# Designing a minibinder against SpoVG

The site on septation protein SpoVG, from an unclassified Candidatus Omnitrophota bacterium, mixes aromatic rings and strand backbone with charges of both signs. A binder has to cover the greasy parts while satisfying the polar groups it takes out of water. All structures and binding effects here are computed, not measured.

Target sequence: MTVKTLEITVKRIFKIENNDTLKAFVDIAVNDVLLVKGLRIVNGKNGLFVSMPQTLARDDKWYSSVYPLTKEAREEIQEIVLASYNAE

Starting 90-residue binder: GSNKAEMRVEYDEDGDAIVFVSVPKKDRSRLARSVRQLADKYGVSAYGHPEVTKKKGELFFRLVLLADAEDEDDLDNFIEELREVIEELQ

Folding the sequences together gives this model.
Amino acid sequence: MTVKTLEITVKRIFKIENNDTLKAFVDIAVNDVLLVKGLRIVNGKNGLFVSMPQTLARDDKWYSSVYPLTKEAREEIQEIVLASYNAE
Amino acid sequence: GSNKAEMRVEYDEDGDAIVFVSVPKKDRSRLARSVRQLADKYGVSAYGHPEVTKKKGELFFRLVLLADAEDEDDLDNFIEELREVIEELQ
Repeated sequence: MTVKTLEITVKRIFKIENNDTLKAFVDIAVNDVLLVKGLRIVNGKNGLFVSMPQTLARDDKWYSSVYPLTKEAREEIQEIVLASYNAE
Repeated sequence: GSNKAEMRVEYDEDGDAIVFVSVPKKDRSRLARSVRQLADKYGVSAYGHPEVTKKKGELFFRLVLLADAEDEDDLDNFIEELREVIEELQ
């Protein structure tokens, strides 16, 4: 395996009620040393998915600056976050 | 009834604010600029879910923010000044 296994833990889920697209903000810890705040659980046309945090840039537009570098990392983050959301 | 700008705030158990804002689409750029400038001013980290919605045939920019700061007074000041911006859009 050429990619080190990530330890992803969900630190907080804030569920958003009465919103048809945004279901939650989620914070995760990566390897217990890096906190990533503001992941989103979004209700898309094919069901719920996890989107990376978005912040405003100097051009007043919203951008993500957190990107999983591998498909495996993206899928692990999504699986762990959605499993935690569904269990609550 | 008015379909003007609206804002409400909820807090989570850790003290972070969830801010719900809706403005007419024409005010999107002013809202975004204000959020960025106030976040910078008070050292607030703001994470957003932006979208455009339609209400009674008019387009709105809807934004849900997760906002936090190391200093709770700074978070409060960010929210109060943002509310003042929203009130000016009434």

Each mutant is built on the incumbent, the best design so far, and compared with it. Target residues are labelled as such; all others are the binder's.

## 1. Val35→Ala, Arg62→Glu

Val35, in helix 1, rests on target Leu56, while Arg62, in strand 4, grazes target Asn19 and Asp20. With these edits installed, the binder is predicted to be about equivalent, so the starting design stays. Neither replacement keeps a steady contact, suggesting that the old ones contribute little.

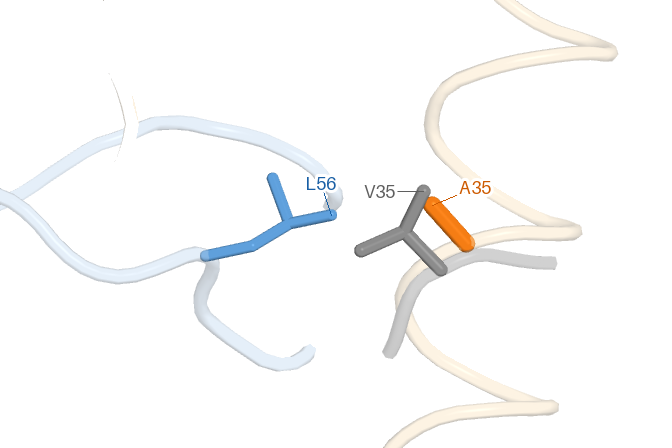
Val35→Ala beside target Leu56, with the old side chain gray, the new one orange and target residues blue. Dashes in these pictures mark polar contacts in a single prediction; some don't hold up in repeat predictions, and the text doesn't count them.

## 2. Asp16→Trp, Pro50→Phe, Glu51→Ser

Asp16, in strand 2, forms salt bridges with target Arg12 and Lys37. In strand 3, Pro50 touches target Trp62 and Glu51 hydrogen-bonds to target Thr21. This sequence is predicted to bind far more loosely and is dropped. Trp16 lies against target Arg12, Phe14 and Lys37, Phe50 still meets target Trp62, and Ser51 disengages. Added bulk probably cannot replace the lost polar pairing.

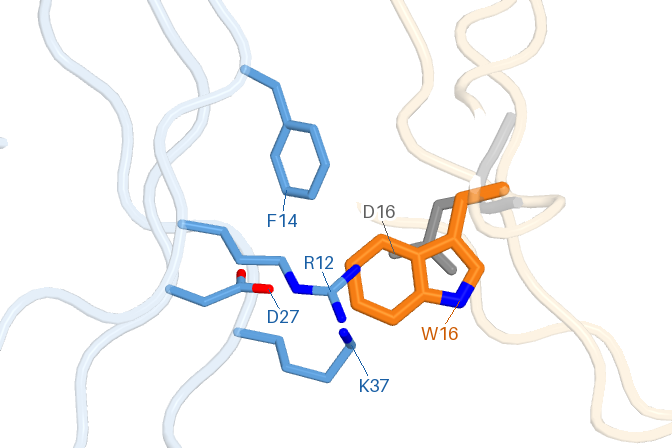
Asp16→Trp among target Arg12, Phe14, Asp27 and Lys37.

## 3. Asp12→Thr, Ala46→Val

Asp12, in strand 1, pairs with target Arg12 and touches target Phe14. Ala46, in strand 3, skims target Gln54, Thr55 and Trp62. The predicted effect is a tighter hold, and both edits carry forward. Thr12 keeps only target Phe14, Val46 makes glancing contact, and Asp68 loses its salt bridge to target Lys37. The contacts do not explain the gain, though β-branched threonine and valine may stabilize their strands.

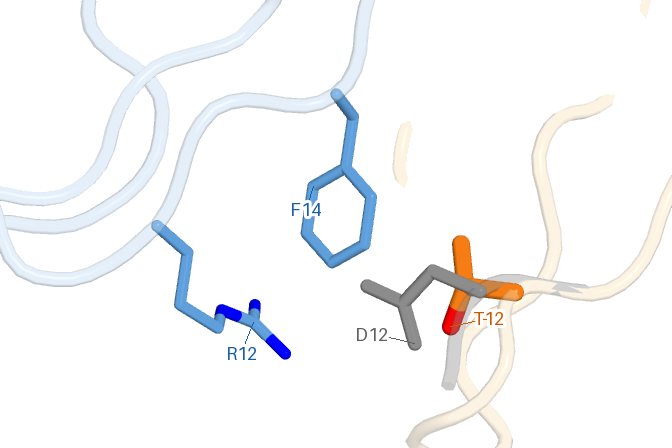
Asp12→Thr beside target Arg12 and Phe14.

## 4. Arg36→Leu, Tyr47→Asn, Glu51→Ala

Arg36, in helix 1, touches target Leu56 and Arg58 and pairs with target Asp60. Tyr47, in strand 3, covers target Lys37, Gly38 and Thr55; Glu51 bonds to target Thr21. With these edits in place, modelled engagement is worse than the incumbent's. Leu36 loses the salt bridge, Asn47 reaches only target Gly38, and Ala51 lets go. Any of these losses could contribute.

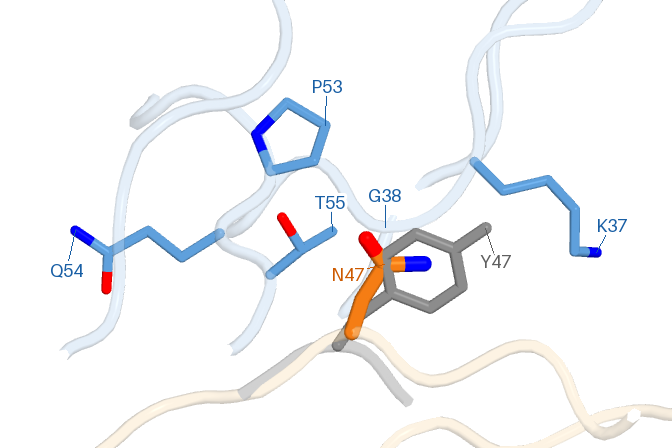
Tyr47→Asn near target Lys37, Gly38 and Thr55.

## 5. Val35→Ile, Tyr47→Phe, Val64→Ile

Val35 meets target Leu56, Tyr47 covers target Lys37, Gly38 and Thr55, and Val64, in strand 4, sits against target Leu22 and Phe25. The edits seem not to matter for predicted binding and are not kept. Those contacts persist, with Phe47 adding target Pro53 and Ile64 adding target Ile16. The tyrosine hydroxyl looks dispensable.

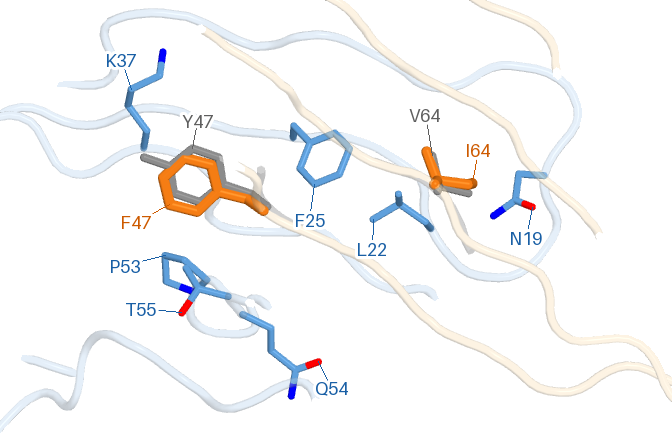
Tyr47→Phe and Val64→Ile near target Leu22, Phe25, Lys37 and Pro53.

## 6. Ala32→Asn, Tyr47→Phe, Thr53→Lys

Ala32, in helix 1, touches target Asp60. Tyr47 lies over target Lys37, Gly38 and Thr55, while Thr53, in strand 3, has no steady partner. In computed binding, the advantage goes to the mutant, which becomes the incumbent.

Asn32 hydrogen-bonds to target Trp62 and the backbone of target Asp60. Phe47 trades target Thr55 for target Pro53, Lys53 forms a salt bridge with target Asp20, and the Val46 backbone now bonds to target Thr55. The new polar links plausibly help, though no edit is isolated.

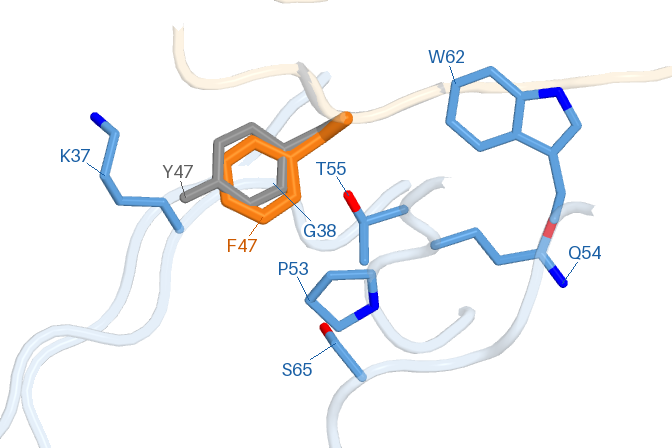
Tyr47→Phe near target Lys37, Gly38, Pro53 and Thr55.

## 7. Asp14→Glu, Asn32→Ala, Val64→Ile

Asp14, in a loop, pairs with target Arg12. Asn32 bonds to target Asp60 and Trp62, and Val64 touches target Leu22 and Phe25. With these edits installed, the binder is expected to be inferior. Glu14 retains the salt bridge, but Ala32 loses the hydrogen bonds and Ile64 leaves target Phe25. Since mutant 5 tolerates Ile64, the missing amide is a likelier cause.

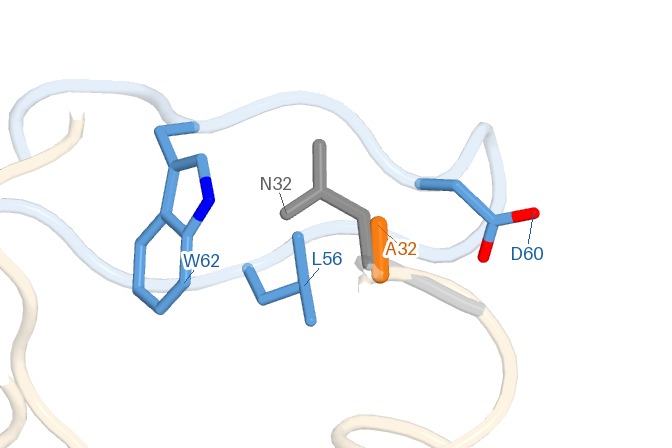
Asn32→Ala beside target Leu56, Asp60 and Trp62.

## 8. Asp14→Gln, Gly48→Thr

Asp14 pairs with target Arg12, and Gly48, in strand 3, bonds backbone to backbone with target Gln54. This sequence is modelled as binding much more loosely. Gln14 loses the salt bridge. Thr48 keeps the backbone bond and presses on target Trp62, while Asn32 loses its hydrogen bonds. A side chain at 48 may crowd that arrangement.

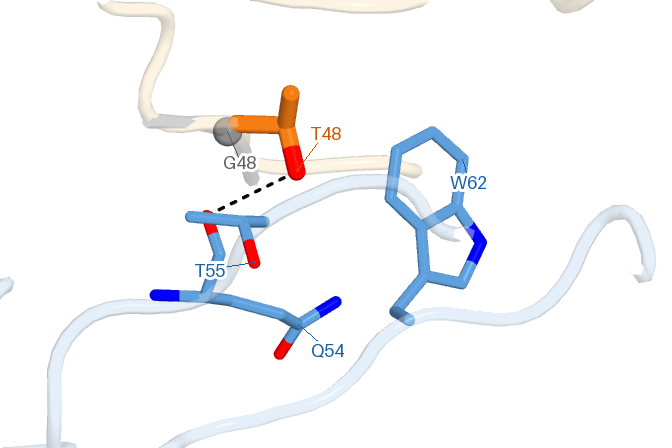
Gly48→Thr beside target Gln54, Thr55 and Trp62.

## 9. Asp14→Asn, Ile18→Phe, Gly48→Gln

Asp14 and Gly48 again start out paired with target Arg12 and Gln54; Ile18, in strand 2, touches target Phe25. The predicted hold is far looser. Phe18 adds target Phe14 and Ile16, but Asn14 forfeits the salt bridge, Gln48 meets target Trp62, and Asn32's hydrogen bonds vanish. As in mutant 8, lost charge and possible crowding cannot be separated.

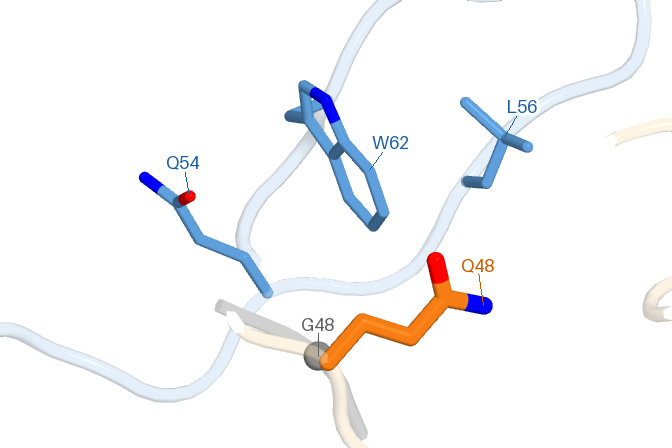
Gly48→Gln beside target Gln54, Leu56 and Trp62.

## 10. Arg28→Ala, Phe61→Tyr, Asp73→Ala

Arg28 and Asp73, in helices 1 and 2, have no lasting target contact, and Phe61, in strand 4, brushes target Trp62. Modelled engagement is about as good as with the incumbent, which stays. The alanines remain unengaged, and Tyr61 hydrogen-bonds to target Trp62, perhaps merely replacing a bond to water.

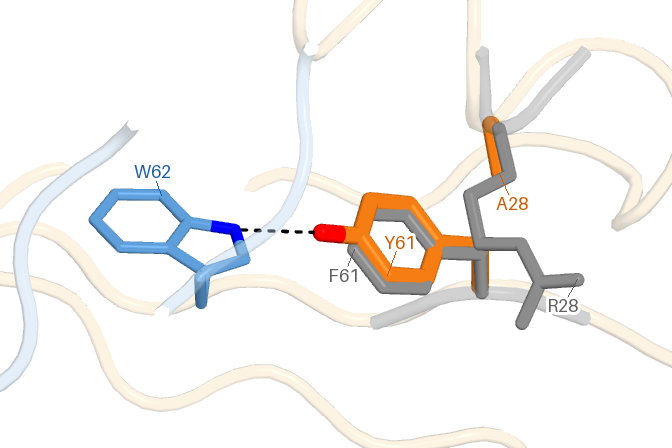
Phe61→Tyr and Arg28→Ala, with target Trp62.

## 11. Phe20→Gln, Lys25→Leu

Phe20, in strand 2, leans on target Ile16; Lys25, in helix 1, has no regular partner. These edits appear immaterial to predicted binding and are set aside. Gln20 bonds to the backbone of target Glu17, while Ile18 picks up target Ile16, possibly compensating for the missing ring. Leu25 stays uninvolved.

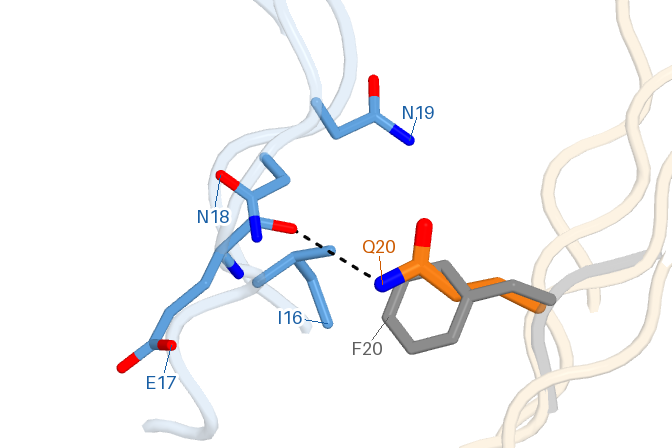
Phe20→Gln beside target Ile16 and Glu17.

## 12. Pro50→Phe, Leu63→Phe

Pro50 and Leu63, on strands 3 and 4, both sit against target Trp62. The predicted advantage goes to the incumbent. Both phenylalanines still touch that ring, but Ile18 loses target Phe25. The larger side chains may shift the sheet's fit, consistent with Phe50's presence in mutant 2.

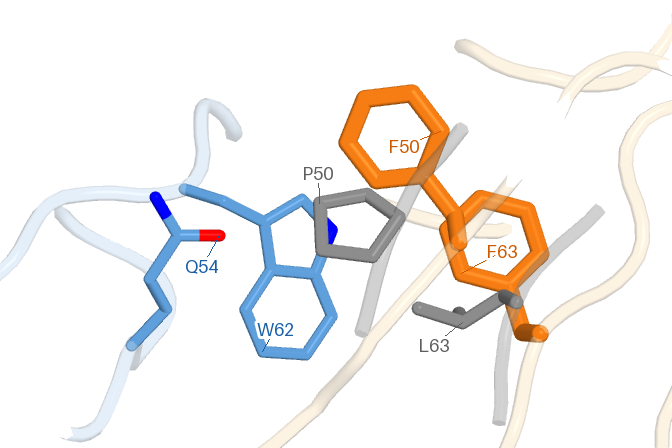
Pro50→Phe and Leu63→Phe near target Gln54 and Trp62.

## 13. Arg33→Asp, Arg36→Lys, Leu65→Tyr

In helix 1, Arg33 touches target Asp60 and Arg36 forms a salt bridge with it. Leu65, in strand 4, contacts target Trp62. The edited binder is predicted to be greatly inferior. Asp33 puts negative charge beside target Asp60, Lys36 makes no salt bridge, and Tyr65 leaves target Trp62, as does Asn32's hydrogen bond. Repulsion and lost packing probably combine.

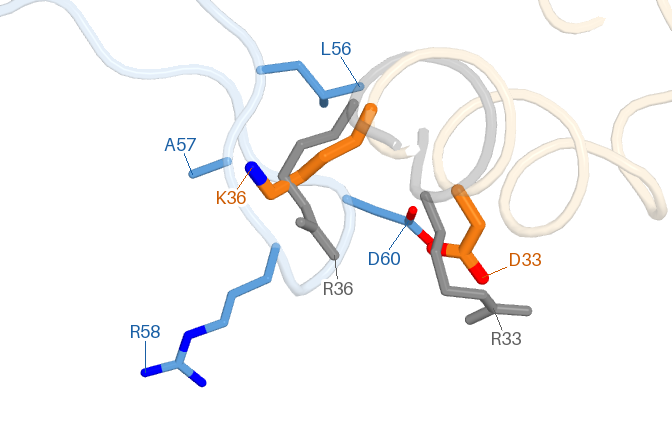
Arg36→Lys and Arg33→Asp near target Leu56, Arg58 and Asp60.

## 14. Arg33→Gln, Glu51→Arg

Arg33 touches target Asp60, and Glu51 bonds to target Thr21 near the like-charged target Asp20. This sequence is predicted to bind about as tightly, leaving the incumbent in place. Gln33 and Arg51 preserve the packing and the hydrogen bond, which may matter more than the original charges.

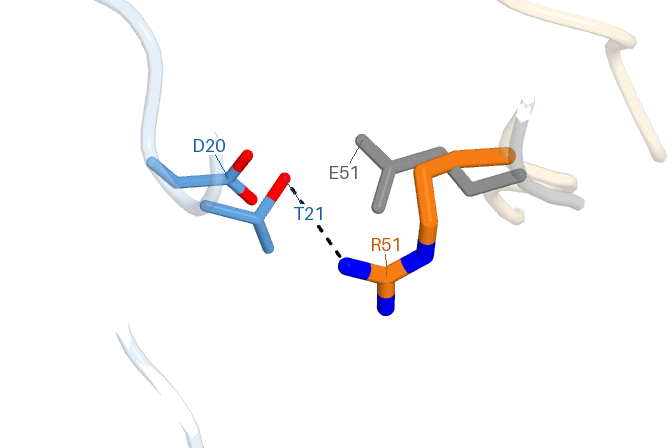
Glu51→Arg beside target Asp20 and Thr21.

## 15. Arg36→Leu, Phe47→Trp, His49→Tyr

Arg36 pairs with target Asp60, and Phe47 covers target Lys37, Gly38 and Pro53. His49, in strand 3, bonds to target Thr21 and Arg40 and touches target Leu22 and Val42. The computed hold is neither clearly tighter nor looser, so nothing carries forward. Leu36 loses the salt bridge, Trp47 retains target Lys37 and Gly38, and Tyr49 keeps its packing without the hydrogen bonds. Arg28 now pairs with target Asp60, possibly standing in for Arg36.

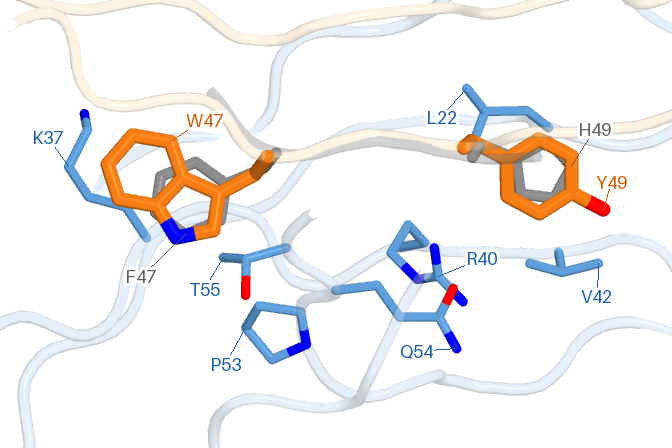
Phe47→Trp and His49→Tyr near target Leu22, Lys37, Arg40 and Val42.

## 16. Ser2→Asn, Glu87→Asp

Neither Ser2, in a loop, nor Glu87, in helix 2, steadily contacts the target. Predicted engagement roughly matches the incumbent's, and the edits are not kept. Both replacements stay off the interface, which likely explains the tie.

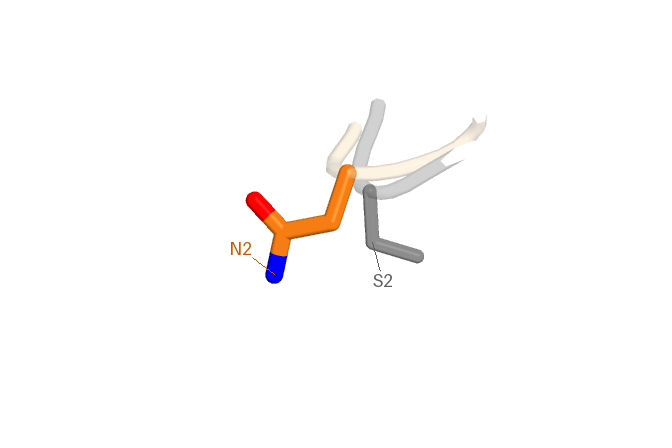
Ser2→Asn, with no target residue near enough to draw.

## 17. Val46→Ser, Leu66→Asn

The Val46 backbone bonds to target Thr55, and Leu66, in strand 4, nestles against target Phe14 and Phe25. These edits seem to hurt predicted binding severely. Ser46 loses the bond, and Asn66 has no steady contact. A polar amide probably suits the aromatic patch poorly, and serine may hold the strand less firmly.

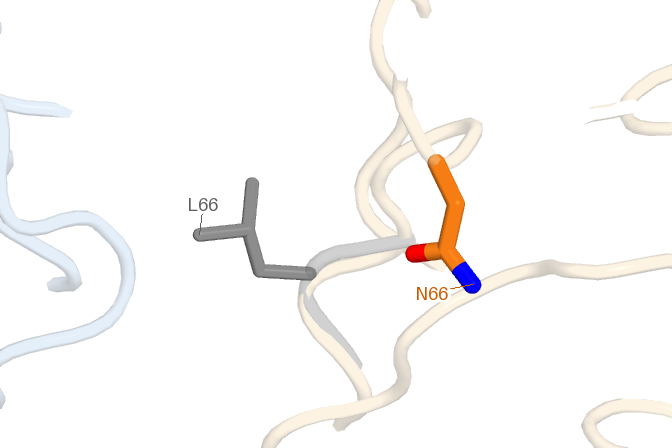
Leu66→Asn, with the old binder overlaid on the new pose and no target residue near enough to draw.

## 18. Val46→Ala, Phe47→Lys, Leu66→Arg

Val46 bonds to target Thr55, Phe47 covers target Lys37, Gly38 and Pro53, and Leu66 meets target Phe14 and Phe25. The incumbent has the predicted advantage. Ala46 loses the bond and Lys47 leaves target Lys37. Arg66 keeps target Phe25 and pairs with target Asp27, but approaches the positive target Lys37. The new salt bridge apparently fails to offset the lost packing and repulsion.

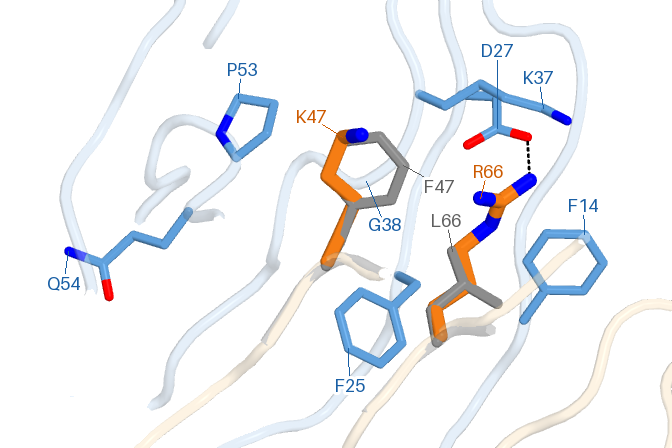
Phe47→Lys and Leu66→Arg near target Phe14, Phe25, Asp27 and Lys37.

## What this target wants

The best design overall is mutant 6, carrying Asp12→Thr, Ala32→Asn, Ala46→Val, Tyr47→Phe and Thr53→Lys. It is predicted to bind better than the start, with a confidently modelled interface.

Final sequence: GSNKAEMRVEYTEDGDAIVFVSVPKKDRSRLNRSVRQLADKYGVSVFGHPEVKKKKGELFFRLVLLADAEDEDDLDNFIEELREVIEELQ

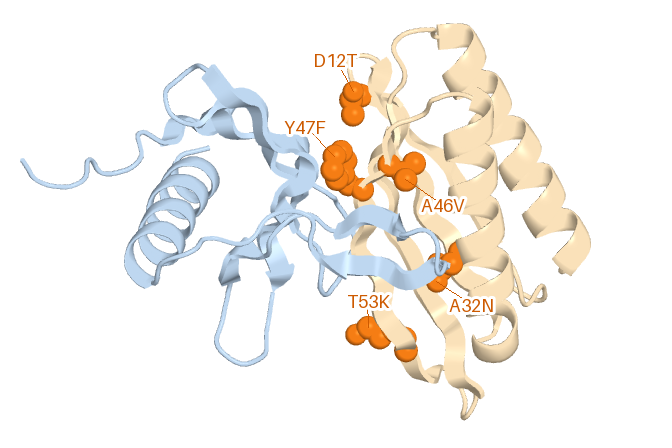
The final complex, with the target pale blue, the binder pale orange and side chains that differ from the start as orange spheres.

Because the edits come in groups, preferences at single positions are inferences. Along strand 3, the predictions favor valine at 46, an aromatic ring at 47 over target Lys37 and Gly38, and glycine at 48 against target Gln54. Around target Trp62 they favor Asn32's amide with Pro50, Leu63 and Leu65. Target Phe25 is best served by aliphatic side chains at 18, 64 and 66.

Among the polar contacts, the favored design sets Asp14 and Asp16 against target Arg12, Lys53 against target Asp20, an arginine against target Asp60, and a long hydrogen-bonding side chain at 51 against target Thr21. Positions 20, 35 and 49 appear more forgiving. The predictions disfavor designs that add a side chain at 48, put bulky rings around target Trp62, place an acid at 33, or make 47 or 66 polar.